Student: The target is a Bradyrhizobium protein containing a polynucleotide kinase (PNKP) phosphatase domain.

Target sequence: MTDCYVFDIDGTIADCSHRIHHIEKKDWRSFFAACGDDAPIPHIIGLAQDLYRSGRCVVYVSGRSDECSAETEGWLDTHKLPVGPIYMRKAGDHRPDNLVKGELLAKVVADGYRPIMAFDDRNQVVKMWRENGIPCAQVADGDF

Starting minibinder: MVTIEELIEALKTGDIEAVRAAIERYLRERGYPDIADQLKKQMAKNAGDEERLMRILRRYVNWNAR

The predicted pose of the binder on its target:
Amino acid sequence: MTDCYVFDIDGTIADCSHRIHHIEKKDWRSFFAACGDDAPIPHIIGLAQDLYRSGRCVVYVSGRSDECSAETEGWLDTHKLPVGPIYMRKAGDHRPDNLVKGELLAKVVADGYRPIMAFDDRNQVVKMWRENGIPCAQVADGDF
Amino acid sequence: MVTIEELIEALKTGDIEAVRAAIERYLRERGYPDIADQLKKQMAKNAGDEERLMRILRRYVNWNAR
């Protein structure tokens, strides 16, 4: 078992506000295609970087569709996020974030990680982490 | 002791196993066993996808080169 720190992406390390208008038009393809242009959230990224520099493993658990997996990998690299695996929602899976991320947590554990702490913004997901016995820092007001 | 210059040179060879072994040794020698274990997990998870494996290895070298 390898200890890890879990980071959500949207609303935690990446600001997706610039592409929300695509969702208002129900243009999910454009919404996902633009995720490579998100602004970084520097203070959360800095925490992830400091953990990694101290020798701690970082993993990413995201409700983003794996349709944008390549854009997400590129974005993490561009913004100098620590190296770590990315666990994403399968294309076509429309279930609520808390259920999807609960399954992604099971995959993190199956891969031999022990999550020490999670960083997330959405109330329903923060609750999911805590119900699984994992401390969670809620990094923004996420009543949604 | 494996140097960052040796990791950079290993990348140029394109030999996935040689690069992986050099990075793992580099990390363990410097007291980062958990990150070395993570590297092994990522290699196993992406077995058979050589382009993705090289992308992962390059990220580890680039991170440590800074």

Tutor: Nothing here is measured; all structures and effects on binding are predictions.

Student: The first candidate changes the binder's I to M at position 35, R to E at position 52 and Y to F at position 60. What outcome would you anticipate?

Tutor: A large predicted decline. Binder M35 still meets target Y52 and G55, and binder F60 still meets target V83. Position 52 trades a salt bridge with target E73 for a nearby like charge, which may repel in this pose, though no substitution is isolated.

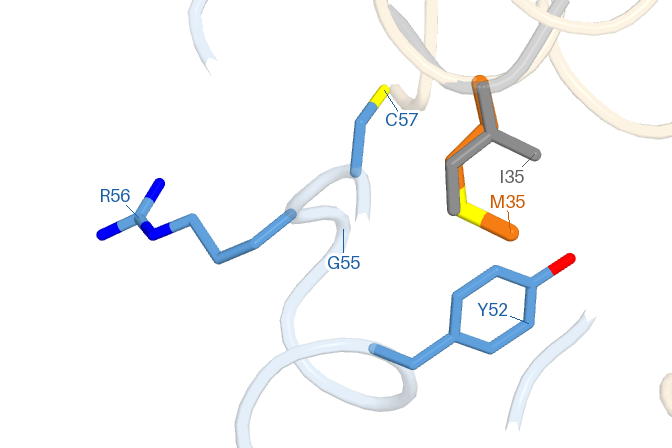
I to M at position 35, old side chain gray and new orange, with target Y52, G55, R56 and C57 in blue. These views use one predicted model apiece and draw its polar contacts as dashes; a bond that most other predictions lack is treated as absent in the text.

Student: What happens to affinity with Y to D at position 32 and R to T at position 59?

Tutor: Predicted affinity falls sharply. The original residues rest against target G55 and V83, respectively. Shorter side chains may not reach, but this candidate has no reliable placement to check.

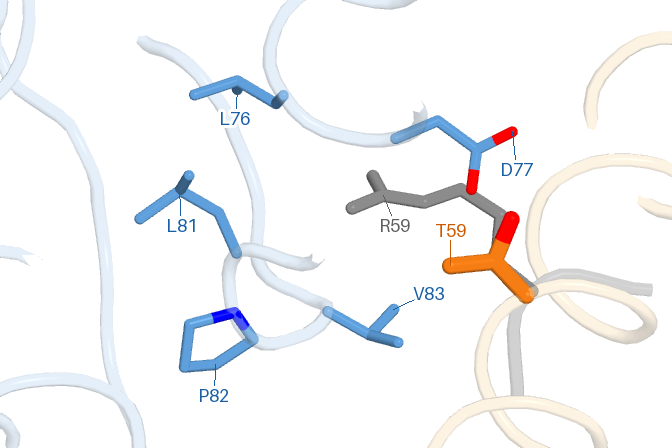
R to T at position 59, overlaid on the earlier pose, near target D77, P82 and V83.

Student: With Y to D at position 32, Q to L at position 42 and R to E at position 52, does the binder hold on as well?

Tutor: No, it is predicted to hold far less well. Contacts with target G55, P85 and E73 are all at stake, and the new arrangement is too uncertain to explain the drop.

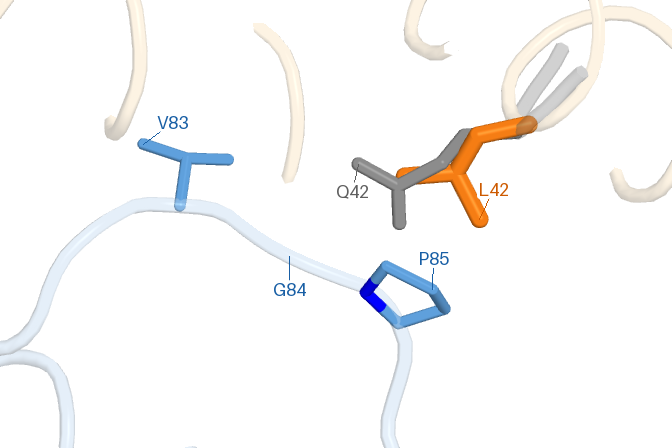
Q to L at position 42, overlaid on the earlier pose, near target V83, G84 and P85.

Student: Suppose we swap Y to L at position 32 and W to E at position 63. Is that an upgrade?

Tutor: More of a wash in the predictions, so neither is kept. Binder L32 only grazes target G55, while position 63 keeps target Y52 but exchanges Q49 and P82 for V83. Binder Q38 shifts its hydrogen bonding from target V58 to V83 and Y113, perhaps compensating.

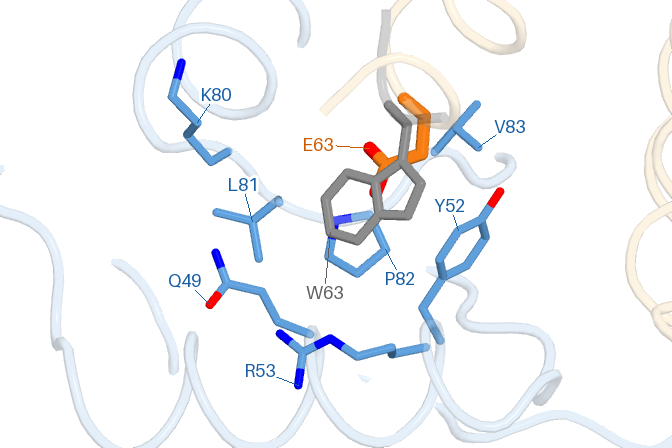
W to E at position 63, with target Q49, Y52, P82 and V83.

Student: How does K to L at position 45, with R to W at position 59, rank against the best design so far?

Tutor: Below it in predicted binding. Binder W59 spreads across target L76, D77, P82 and V83, but leucine cannot keep the salt bridge to target D111. That loss may outweigh the added packing.

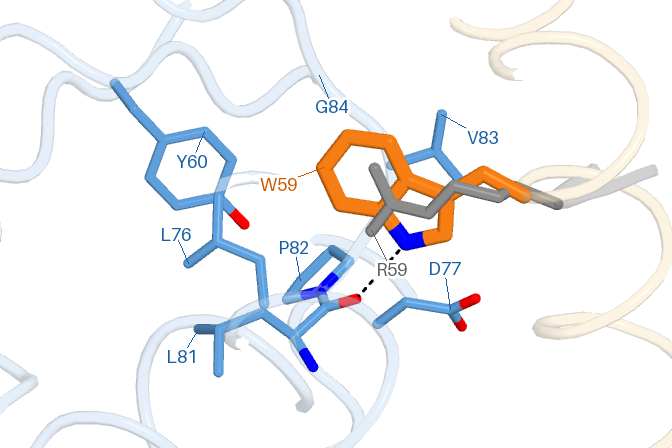
R to W at position 59, with target L76, D77, P82 and V83.

Student: Which binds more strongly, the starting design or one with K to H at position 45 and R to K at position 55?

Tutor: The starting design, by a wide predicted margin. Binder K55 preserves the salt bridge to target E73, but the shorter, mostly neutral histidine scarcely reaches target D111, making it the likelier cause.

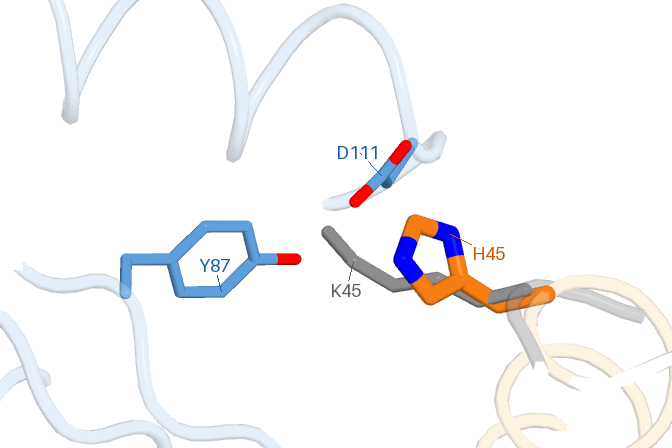
K to H at position 45, with target Y87 and D111.

Student: What would you anticipate from D to N at position 34, Q to H at position 42 and W to I at position 63?

Tutor: A predicted decline. Binder H42 adds target G84, but binder N34 only brushes target T2, and the smaller isoleucine retains just target Y52. Binder K45 also loses its salt bridge.

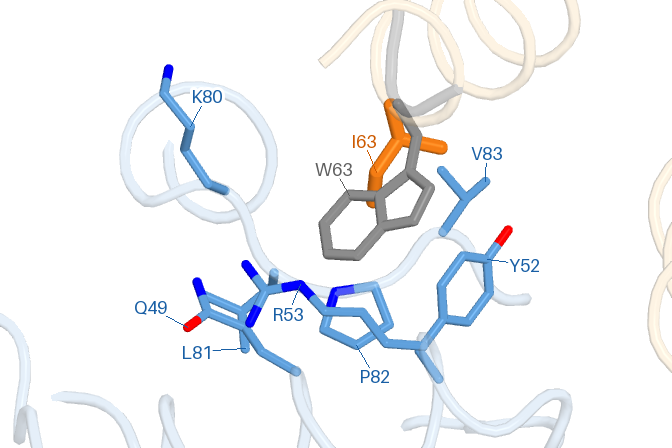
W to I at position 63, with target Q49, Y52 and P82.

Student: What happens with K to Y at position 45 and R to K at position 55?

Tutor: Computed affinity falls steeply, and no dependable pose emerges. The originals pair with target D111 and E73; tyrosine's lack of charge may matter.

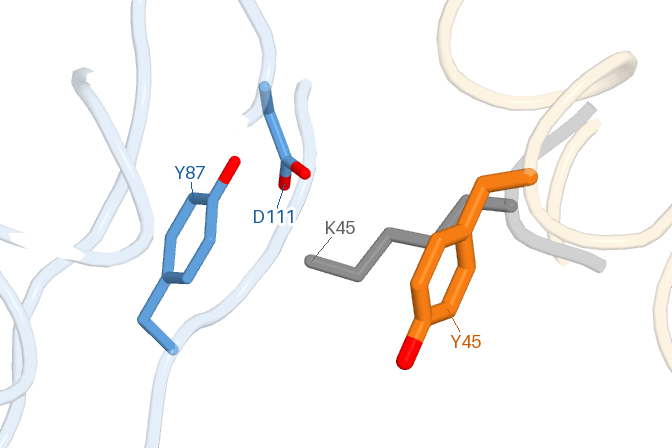
K to Y at position 45, overlaid on the earlier pose, near target Y87 and D111.

Student: Does the binder hold as well with Q to M at position 38, K to R at position 40 and K to L at position 41?

Tutor: No, its predicted hold is much weaker. Originally, binder Q38 hydrogen-bonds to the target's V58 backbone, binder K41 lies against target G112 and Y113, and position 40 has no lasting contact. Without a trustworthy new pose, the cause is unclear.

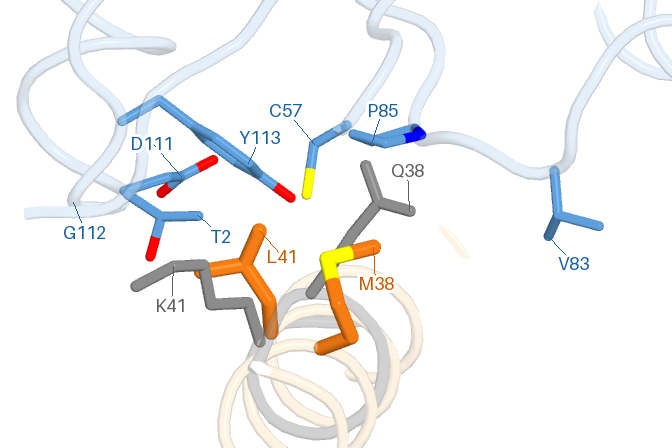
Q to M at position 38 and K to L at position 41, overlaid on the earlier pose, near target C57, P85, G112 and Y113.

Student: Would Q to F at position 38, R to Y at position 52 and Y to M at position 60 be an upgrade?

Tutor: No, a large predicted downgrade. Binder F38 lies along target V83 through P85, losing target C57, V58 and Y113, perhaps because a rigid ring fits poorly. Binder position 52 loses its salt bridge, while the methionine keeps target V83.

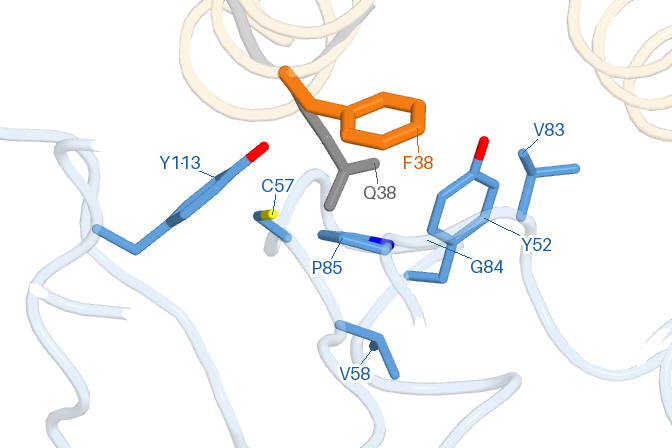
Q to F at position 38, with target C57, V83, P85 and Y113.

Student: Where does Q to H at position 38, with Q to E at position 42, rank?

Tutor: Far below the best design so far in predicted binding. Both glutamines touch target P85, so that patch may be disturbed, but their replacements cannot be placed reliably.

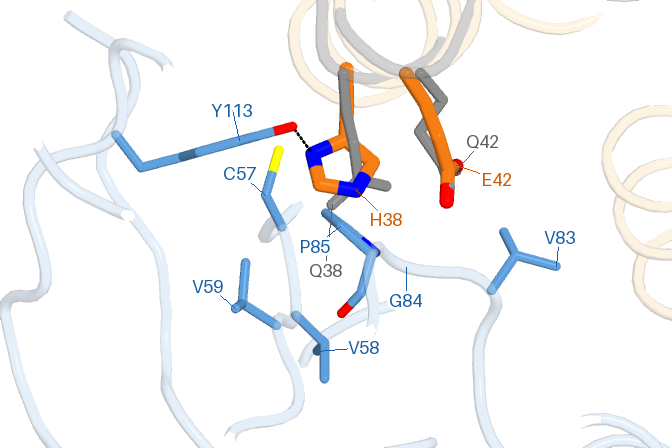
Q to H at position 38 and Q to E at position 42, with target C57, P85 and Y113.

Student: Compare the start with I to L at position 35, K to D at position 41 and Q to N at position 42. Which is stronger?

Tutor: The start is predicted to be far stronger. Binder L35 adds target C57, but position 41 loses target G112 and position 42 only skims target P85. Shortening those two side chains may loosen the fit.

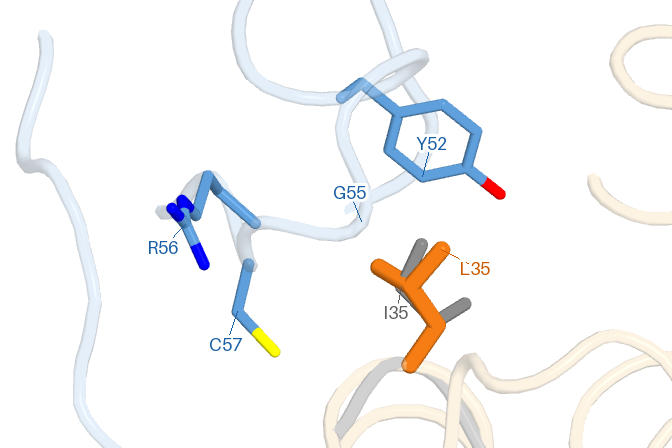
I to L at position 35, with target Y52, G55 and C57.

Student: What would you expect from I to E at position 35, Q to Y at position 38 and K to R at position 45?

Tutor: A large predicted decline, with no settled pose. Putting a charge where isoleucine covers target Y52 and G55 could be costly, as could another ring at binder position 38.

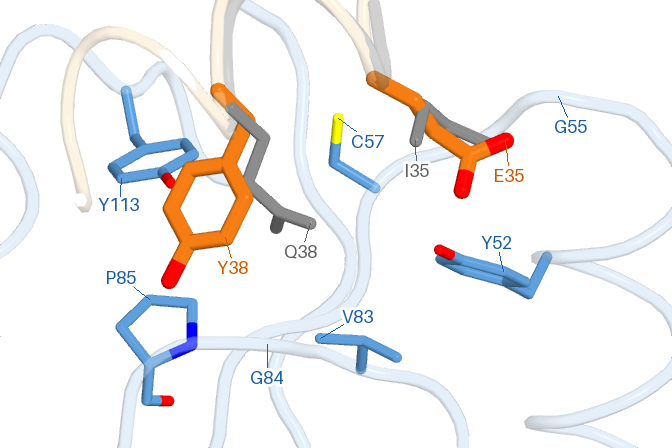
Q to Y at position 38 and I to E at position 35, overlaid on the earlier pose, near target Y52, G55, P85 and Y113.

Student: What happens to affinity with Q to M at position 38 and W to Y at position 63?

Tutor: Predicted affinity rises, and both substitutions carry forward. Flexible binder M38 gives up the hydrogen bond to target V58 but keeps C57, P85 and Y113 and adds G84. Binder Y63 covers target Y52 and K80 through V83, hydrogen-bonding to the K80 backbone. Methionine fares badly with its earlier partners, so credit belongs to the pair.

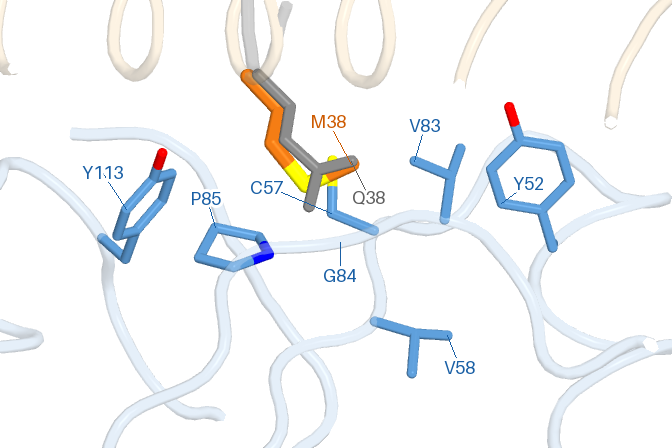
Q to M at position 38, with target C57, G84, P85 and Y113.

Student: Does that design hold as well with E to A at position 17, A to R at position 18 and K to R at position 40?

Tutor: Yes, about as well, by prediction. None of these positions steadily touches the target before or after, and the substitutions are not kept.

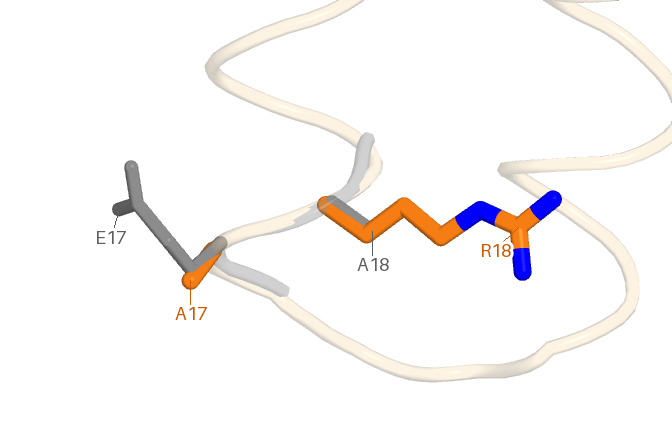
E to A at position 17 and A to R at position 18, with no target residue close enough to draw.

Student: Suppose we swap Y to M at position 32, D to E at position 37 and R to Q at position 66. An upgrade?

Tutor: Yes, a predicted upgrade, and all three are kept. Binder M32 retains target G55 and replaces a hydrogen bond to the target's R53 backbone with packing. Binder Q66 settles against target K80, where arginine has no steady contact in the preceding design, perhaps through charge repulsion. Position 37 still only grazes target T2. Elsewhere, binder R52 regains its salt bridge to target E73, absent from that design.

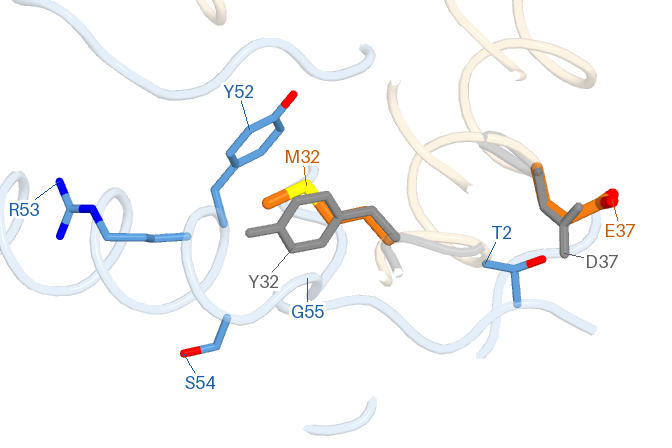
Y to M at position 32 and D to E at position 37, with target T2, R53 and G55.

Student: How does E to D at position 37, with M to K at position 38 and Y to S at position 63, rank?

Tutor: Far below the best design so far in predicted binding. The pose is uncertain, but lysine would bring charge to the largely nonpolar patch at target C57, P85 and Y113, and serine is probably too small to replace tyrosine's packing.

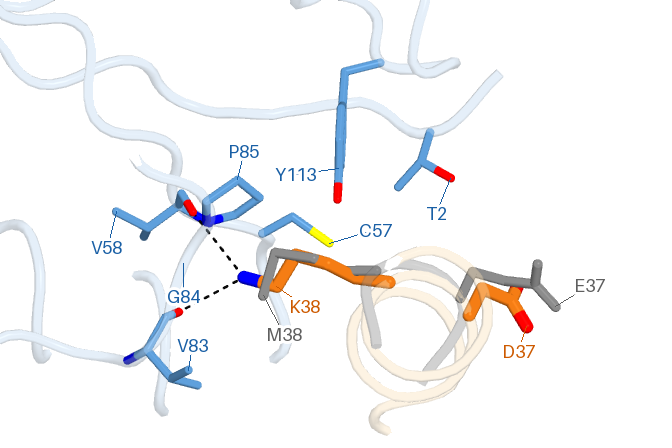
M to K at position 38 and E to D at position 37, with target T2, C57, P85 and Y113.

Student: Which binds more strongly, the best design so far or one with K to L at position 41, Q to E at position 42 and R to E at position 52?

Tutor: Neither; predicted binding looks equivalent, so the design stays unchanged. Binder L41 and E42 preserve contacts with target G112, Y113 and P85. Binder position 52 loses target E73, suggesting that salt bridge is dispensable here.

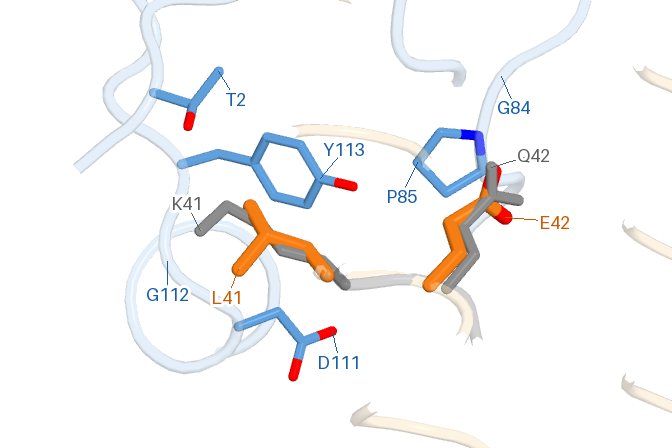
K to L at position 41 and Q to E at position 42, with target P85, G112 and Y113.

Student: Which design is best overall?

Tutor: The one carrying M32, E37, M38, Y63 and Q66, predicted to bind better than the start: MVTIEELIEALKTGDIEAVRAAIERYLRERGMPDIAEMLKKQMAKNAGDEERLMRILRRYVNYNAQ

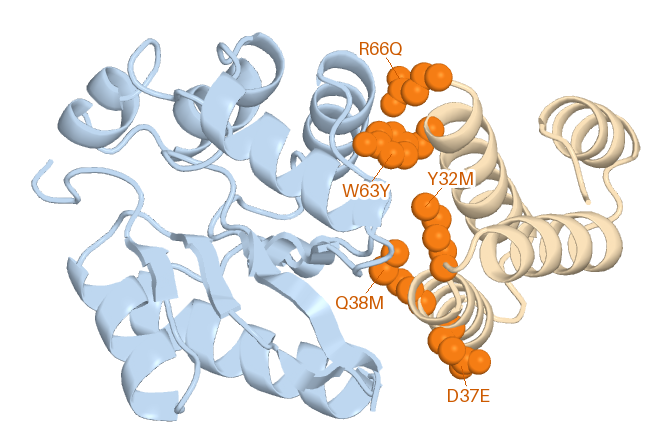
The final complex, target pale blue and binder pale orange, with side chains that differ from the start as orange spheres.

Student: What does this target want from a binder?

Tutor: Substitutions always come in groups here, so each preference is an inference. The predictions favor methionine at binder position 38, against target C57, P85 and Y113, paired with tyrosine at 63, across target Y52 and the K80 to V83 loop. They also favor M32 and neutral Q66 together in the binder's loops, and keeping binder I35 against target Y52 and G55.

Around that packing, they favor positive charges: binder K45 facing target D111, and binder R55 and R59 near target E73 and D77. Binder positions 41, 42 and 52 can vary in some combinations. Candidates with a ring or charge at 38, or any replacement at 35, 45, 55 or 59, all fare worse, so the predictions favor avoiding those changes.